Student: The target is the bacterial N-acetyltransferase GCN5.

Target sequence: MRGEPGTILGFIKMGPVDFDLPPDQPTDDAVELHQLYVAEAAKGTGVAAALMDWGIAWARARASILYLSVFVDNDRAQAFYRRYGFVDVGRNAFRVGNHIDEDRFFRLDL

Starting minibinder: MLFYIERKNGKIEMKELEPEYEKPFLVKQLADEILNSLDVKDSEESLKKAYKFLKKIAIKVYGLSEKEAEELKEEAKKKLKEEIKKLKQ

Modelled complex:
Amino acid sequence: MRGEPGTILGFIKMGPVDFDLPPDQPTDDAVELHQLYVAEAAKGTGVAAALMDWGIAWARARASILYLSVFVDNDRAQAFYRRYGFVDVGRNAFRVGNHIDEDRFFRLDL
Amino acid sequence: MLFYIERKNGKIEMKELEPEYEKPFLVKQLADEILNSLDVKDSEESLKKAYKFLKKIAIKVYGLSEKEAEELKEEAKKKLKEEIKKLKQ
């Protein structure tokens, strides 16, 4: 009765803002893109765009601002977000195990 | 809330995932990523290696916080053990 499980091409997770933003950034009418994952085989196929379109529609129904963070070295992701109108609004530093990693906060006004 | 895209039977499907299924979904994706990244065909040593890699993948590839990765850790270990058992058959 149950068919074969599908292959996941990507996913996006949205939710409340869960990071410390710079002091000049509002949080009371904002949501966050928590994860955007695209499988290697699905890169370049429009999957990222479809997930982002859903995420922006979800956010627009709920808030006036959408935030995300992106690794400072991830030029491809930053370029992708800039095409949607996100702008860099400051530095995020966070711990990964014994490491401090650096992100940039990106903001989209909805 | 989680939205995903899957290929099933040659078709592309776009689905919203109910909140109660987010953890099981992430656990499965994490286990699959580990199995694809490691040769886990040897039994106990492969499991120890996979467990050490689990938290790194959760944080670095899926972007989970350390707290989220820790919360998923035990269920992800169980799922990984199950998948490795299937490979031994």

Tutor: Every structure and outcome here is computed, and none rests on measured binding.

Student: Is the L26Y+V61E+Y62M mutant a tighter or a looser binder than the starting design?

Tutor: Tighter, by prediction, so it becomes the working design. On the binder's first helix, Y26 keeps leucine's contact with target F11 and adds a hydrogen bond to target Q35. On the second helix, M62 lies against target F11 and Y37 as tyrosine did, and E61, like valine, only grazes Y37. The new hydrogen bond may help, but the swaps arrive together, so none can claim the gain.

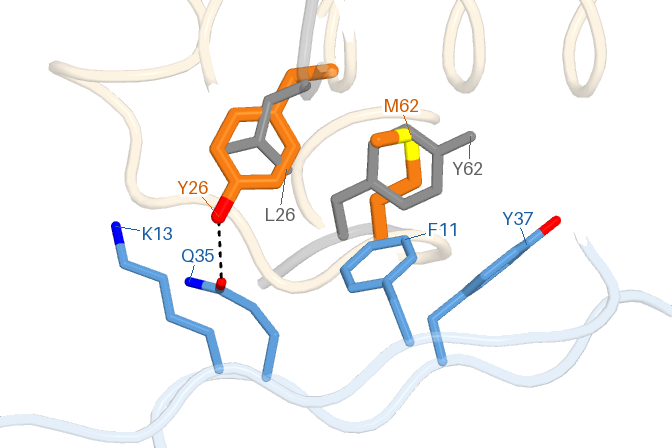
Y62M and L26Y beside target F11, K13, Q35 and Y37, with old side chains gray, new ones orange and target residues blue. Here and below, any dashes link polar atoms that lie close in one sampled model; the text follows the consensus of the predictions, so the two can differ.

Student: If we introduce M1V+L2W+E6F, should we expect the binder to improve?

Tutor: No, expect a steep decline. All three sit on the binder's first strand, where M1 bonds backbone to backbone with target M14, L2 touches target F11, and E6 meets target G6 and I8. The mutant has no reliable predicted placement, so we cannot tell which swap is responsible.

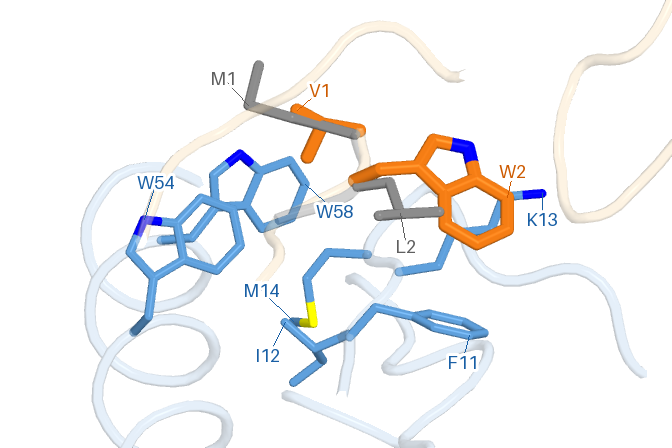
M1V and L2W with target F11, I12, K13, M14, W54 and W58.

Student: Where does E61P stand relative to the working design?

Tutor: Far behind in predicted binding. Binder residue 61 goes from brushing target Y37 to resting against target Q35. Proline lacks the backbone hydrogen that a helix uses for bonding, so it probably distorts the second helix.

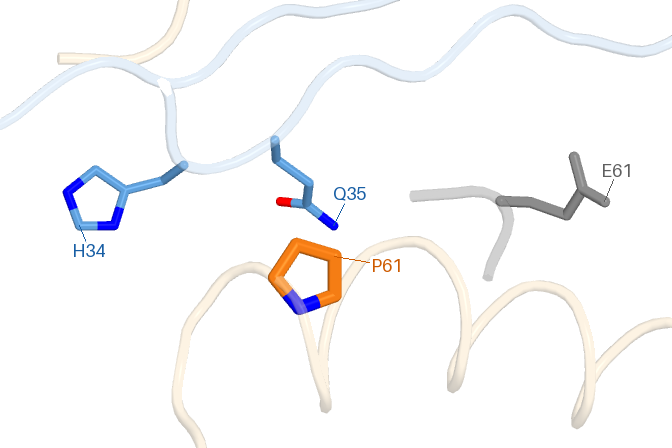
E61P near target H34 and Q35, with the old binder laid onto the new pose.

Student: Give a verdict on L2F+E33Q+K60L: tighter, looser or the same?

Tutor: Much looser, as modelled. Binder F2 keeps target F11 and also reaches K13. However, Q33 loses the hydrogen bond that E33 makes from the first helix to target Y37, and L60, on the second helix, gives up lysine's contact with target F71. Either loss could matter, but neither is tested alone.

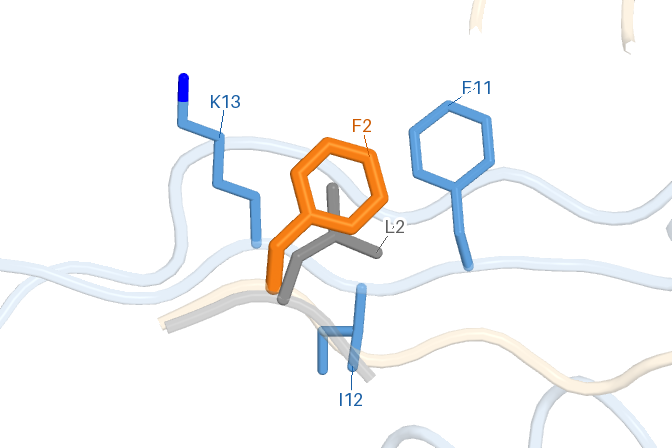
L2F beside target F11, I12 and K13.

Student: Characterise the binding outcome of E6G.

Tutor: Predicted binding is impaired. Binder E6 hydrogen-bonds to the backbone of target G6 and lies against G6 and I8, whereas glycine only skims target T7, I8 and L9. The pose shifts, and binder M14 and M62 lose target W54 and Y37, respectively. Glycine's flexibility may loosen the strand.

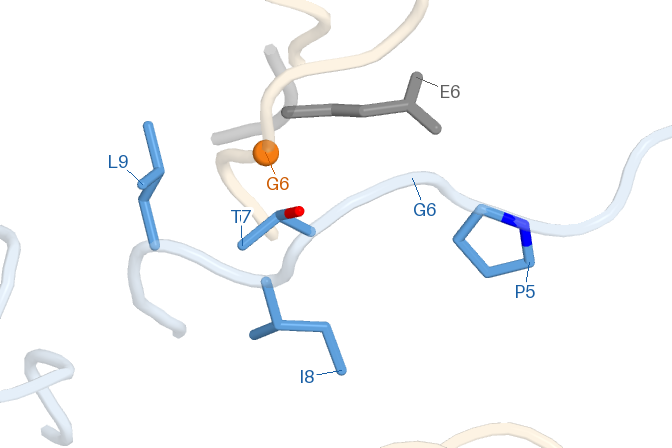
E6G alongside target P5, G6, T7, I8 and L9.

Student: Does E66D bind more tightly or more loosely?

Tutor: More loosely, the prediction says. E66, on the binder's third helix, just brushes target V96, and the shorter aspartate makes no lasting contact. Binder M62 also loses target Y37. So marginal a contact at position 66 does not readily explain the decline.

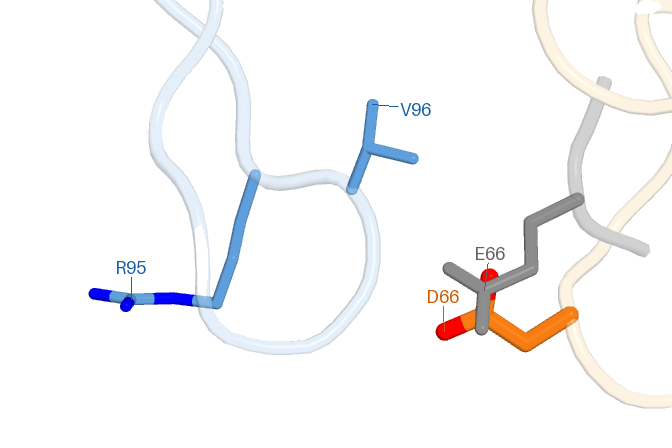
E66D near target R95 and V96.

Student: Should we expect an improvement from F25V?

Tutor: No, expect a large decline, with no dependable placement on the target. F25 extends from the binder's first helix to target I8 and F11. Valine is probably too short to cover that hydrophobic patch, and its branching also suits a helix less well.

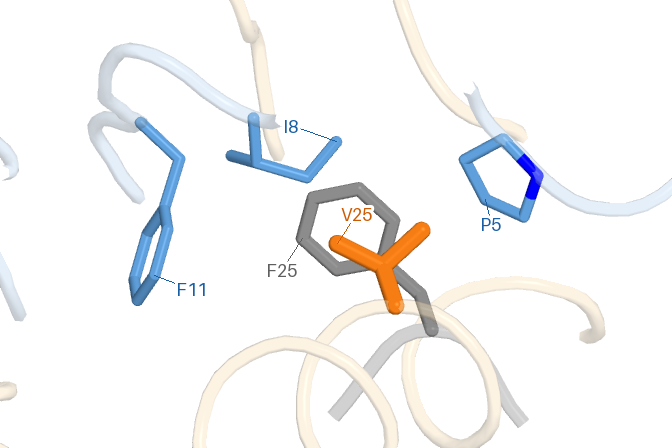
F25V with target P5, I8 and F11.

Student: Where does Q29T stand?

Tutor: Ahead in predicted binding, and it joins the working design. On the first helix, Q29 touches target I8, while T29 meets target F11 and Y37 instead. Binder E33 gains a hydrogen bond to the backbone of target E40, although their negative charges come close, and binder E61 forms a salt bridge with target K43. The smaller side chain may let the helices settle more snugly.

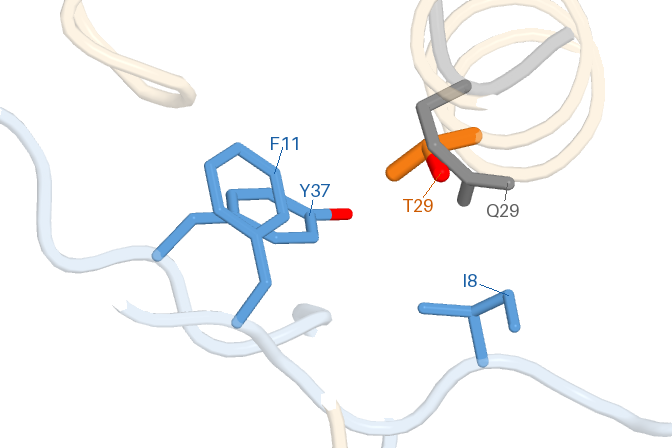
Q29T among target I8, F11 and Y37.

Student: What is the verdict on E66K?

Tutor: About the same predicted affinity, so E66 stays. In the current working design, neither glutamate nor lysine here holds a contact with the target, which probably explains why reversing the charge matters so little.

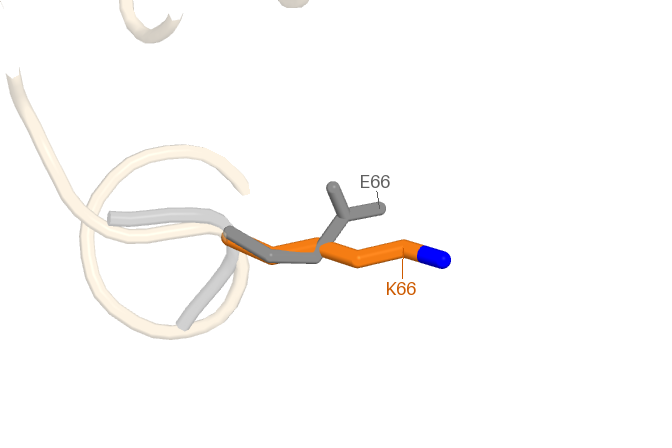
E66K, with no target residue close enough to be drawn.

Student: How would you characterise E6A?

Tutor: Predicted binding is essentially unchanged, and we keep E6. Alanine loses the hydrogen bond to target G6 but still lies against target G6 and I8. That bond therefore looks dispensable. Glycine's earlier decline more likely reflects flexibility or the loss of even a small side chain.

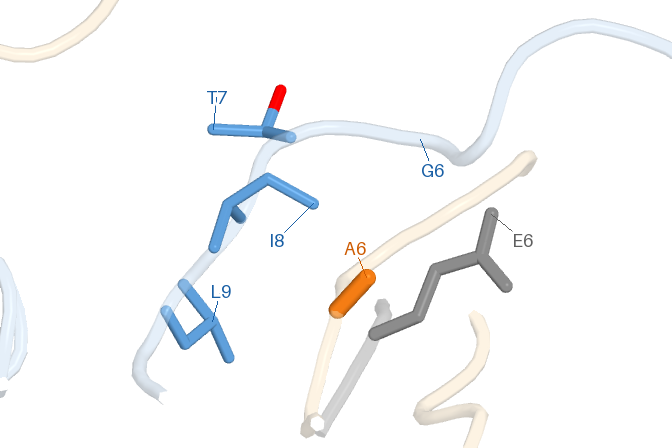
E6A alongside target G6, T7, I8 and L9.

Student: With T29 in place, is E61P tighter or looser?

Tutor: Far looser, by prediction. Binder E61 now has a contact with target Y37 and a salt bridge to target K43. Proline gives up both and only grazes target K13, H34 and Q35, while binder M62 loses Y37. Since proline also fares badly before that bridge exists, helix distortion is the likelier common cause.

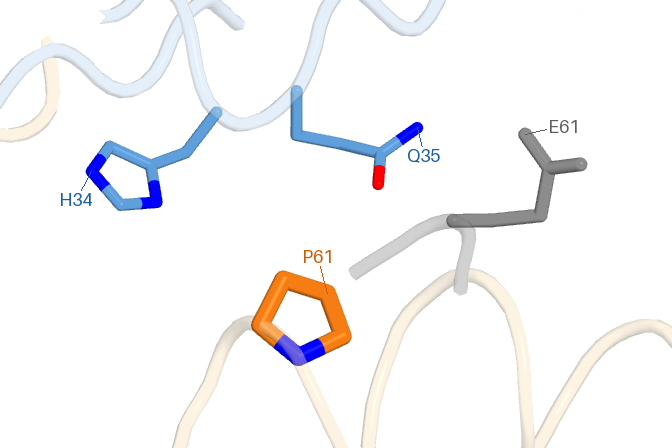
E61P near target H34 and Q35, with the old binder laid onto the new pose.

Student: If we reverse an earlier swap with M62Y, should the binder improve?

Tutor: No, expect a large decline. M62 lies against target F11 and Y37, but tyrosine ends up at target Q35. Binder E33 loses its bond to target E40, and binder E61 its bridge to target K43. In this particular design, the rigid ring seems to force a different fit.

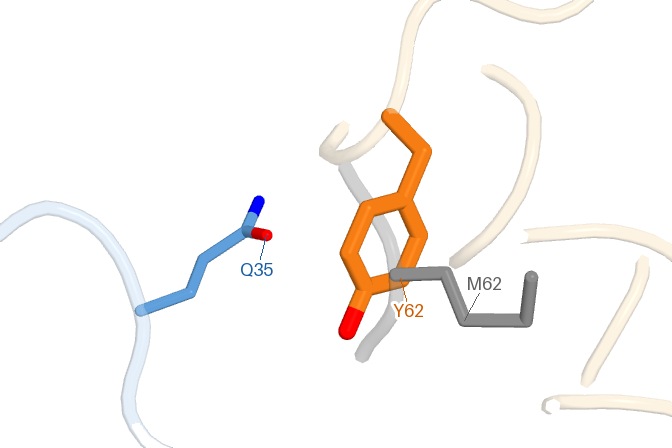
M62Y near target Q35, with the old binder laid onto the new pose.

Student: Where does Y4R+I12L+F25L stand?

Tutor: Far behind, with no trustworthy predicted pose. Binder Y4, on the first strand, and F25 both cover target I8 and F11, while binder I12, on the second strand, touches target L9. Removing both rings from one hydrophobic patch is a plausible cause, in line with F25V, but the individual effects cannot be separated.

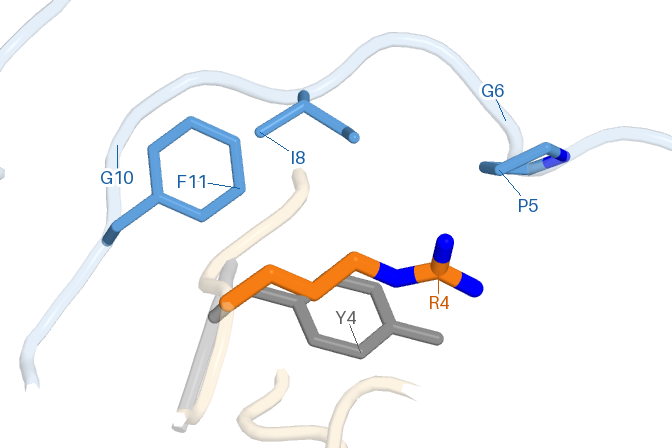
Y4R with target P5, G6, I8, G10 and F11.

Student: Give a verdict on Y26F.

Tutor: Looser, as modelled. Phenylalanine keeps the contact with target F11 but, lacking the hydroxyl, loses the hydrogen bond and its contact with target Q35. Binder T29 also slips off F11. This suggests that tyrosine's polar tip contributes.

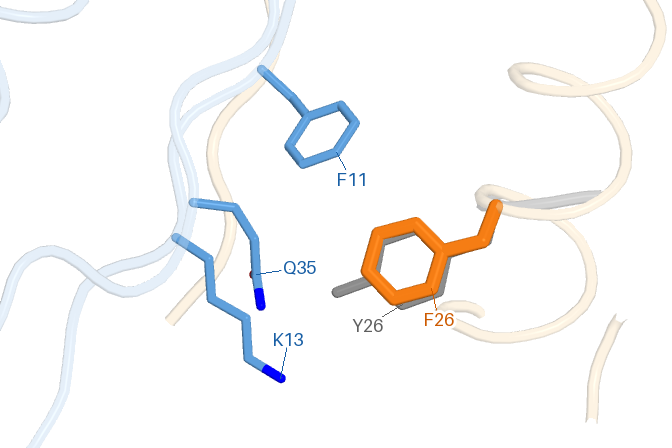
Y26F beside target F11, K13 and Q35.

Student: And how would you characterise Y26K?

Tutor: Predicted binding is impaired. Lysine still touches target F11 and hydrogen-bonds to target Q35, but it brings a positive charge close to target K13, and binder T29 again loses F11. The hydrogen bond alone seems insufficient. Tyrosine probably suits this spot because it combines a ring and a polar tip with no charge.

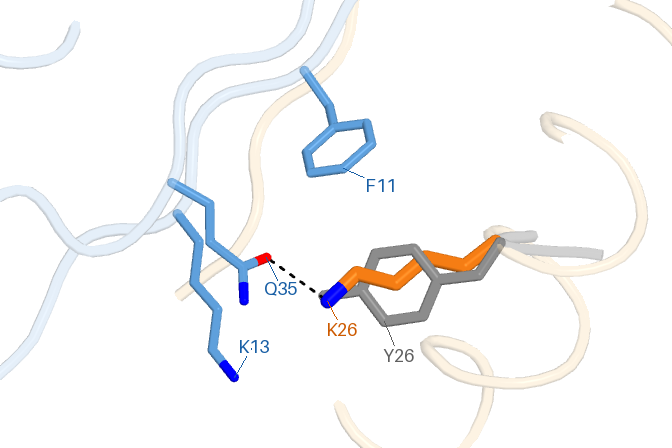
Y26K beside target F11, K13 and Q35.

Student: Is S37R a tighter or a looser binder?

Tutor: Tighter, by prediction, and it enters the working design. Binder S37, on the first helix, has no lasting contact with the target. Arginine reaches across to hydrogen-bond with target Y37 and lie against target E40, whose negative charge may also suit it. The gain comes even though binder E61 loses its bridge to target K43 and binder T29 leaves target F11.

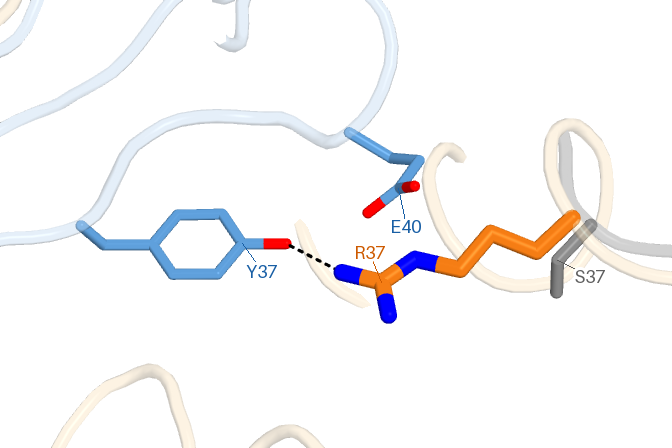
S37R with target Y37 and E40.

Student: With R37 in place, should we expect M62Y to improve the binder?

Tutor: No, expect no meaningful change, so M62 stays. This time tyrosine keeps methionine's contacts with target F11 and Y37. The only sequence difference from the previous M62Y mutant is binder R37, which may steady the pose enough to accommodate the ring. A swap's effect can depend on the rest of the design.

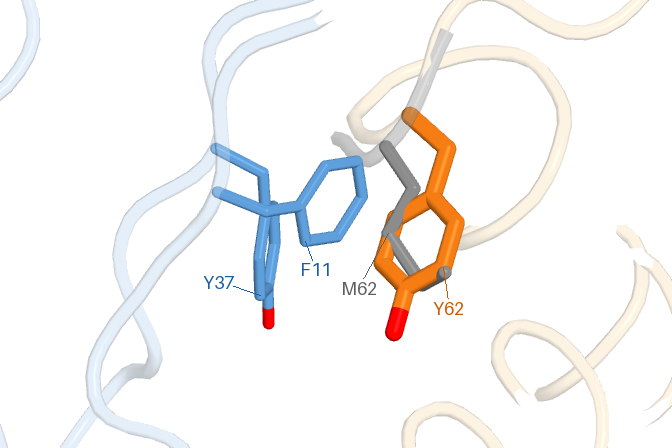
M62Y beside target F11 and Y37.

Student: Where does R37N stand relative to the working design?

Tutor: Far behind in predicted binding. Asparagine loses arginine's hydrogen bond to target Y37 and its contact with target E40, and the return of the bridge between binder E61 and target K43 does not compensate. Like serine, asparagine is polar but probably too short to reach.

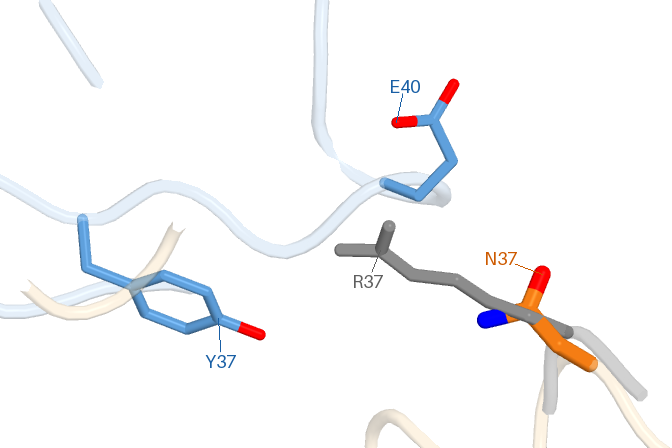
R37N with target Y37 and E40.

Student: Which design is best overall?

Tutor: The one carrying L26Y+Q29T+S37R+V61E+Y62M. It is predicted to bind far better than the starting design, and its modelled interface is a confident one.

Final sequence: MLFYIERKNGKIEMKELEPEYEKPFYVKTLADEILNRLDVKDSEESLKKAYKFLKKIAIKEMGLSEKEAEELKEEAKKKLKEEIKKLKQ

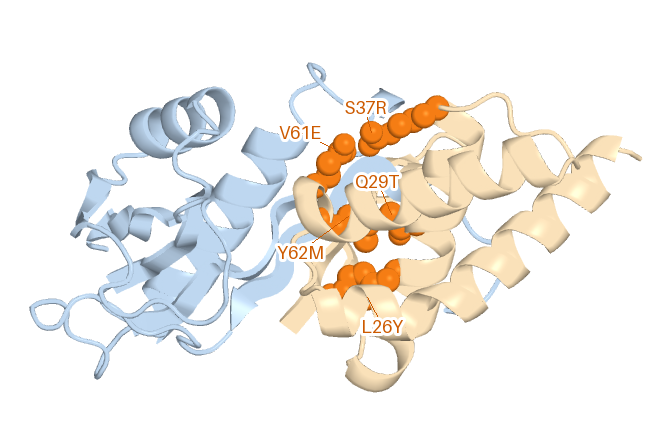
The whole final complex, with the target pale blue, the binder pale orange and side chains that differ from the start as orange spheres.

Student: What does this target want from a binder?

Tutor: The predictions favor a strand that pairs with the target's backbone, as binder M1, F3, I5 and R7 do between target T7 and M14. Hydrophobic side chains accompany that pairing, with binder F3, I5 and M14 reaching the helix that carries target L51, W54 and W58. The patch at target I8 and F11 is covered by binder Y4 and F25, and the evidence for a large ring is clearest at 25.

Around that core, they favor tyrosine at binder position 26 to span target F11 and Q35, a compact threonine at 29, and a long arginine at 37 to reach target Y37 and E40. Binder E33 also bonds to that region, though it is never changed alone. Position 62 suits methionine against target F11 and Y37, with tyrosine matching it once R37 is present. Position 6 tolerates alanine, and 66 tolerates lysine.

The changes to avoid, by these predictions, are proline at binder position 61, glycine at 6, aspartate at 66, smaller side chains at 25 or 37, and replacing Y26 with a bare ring or with a positive charge beside target K13.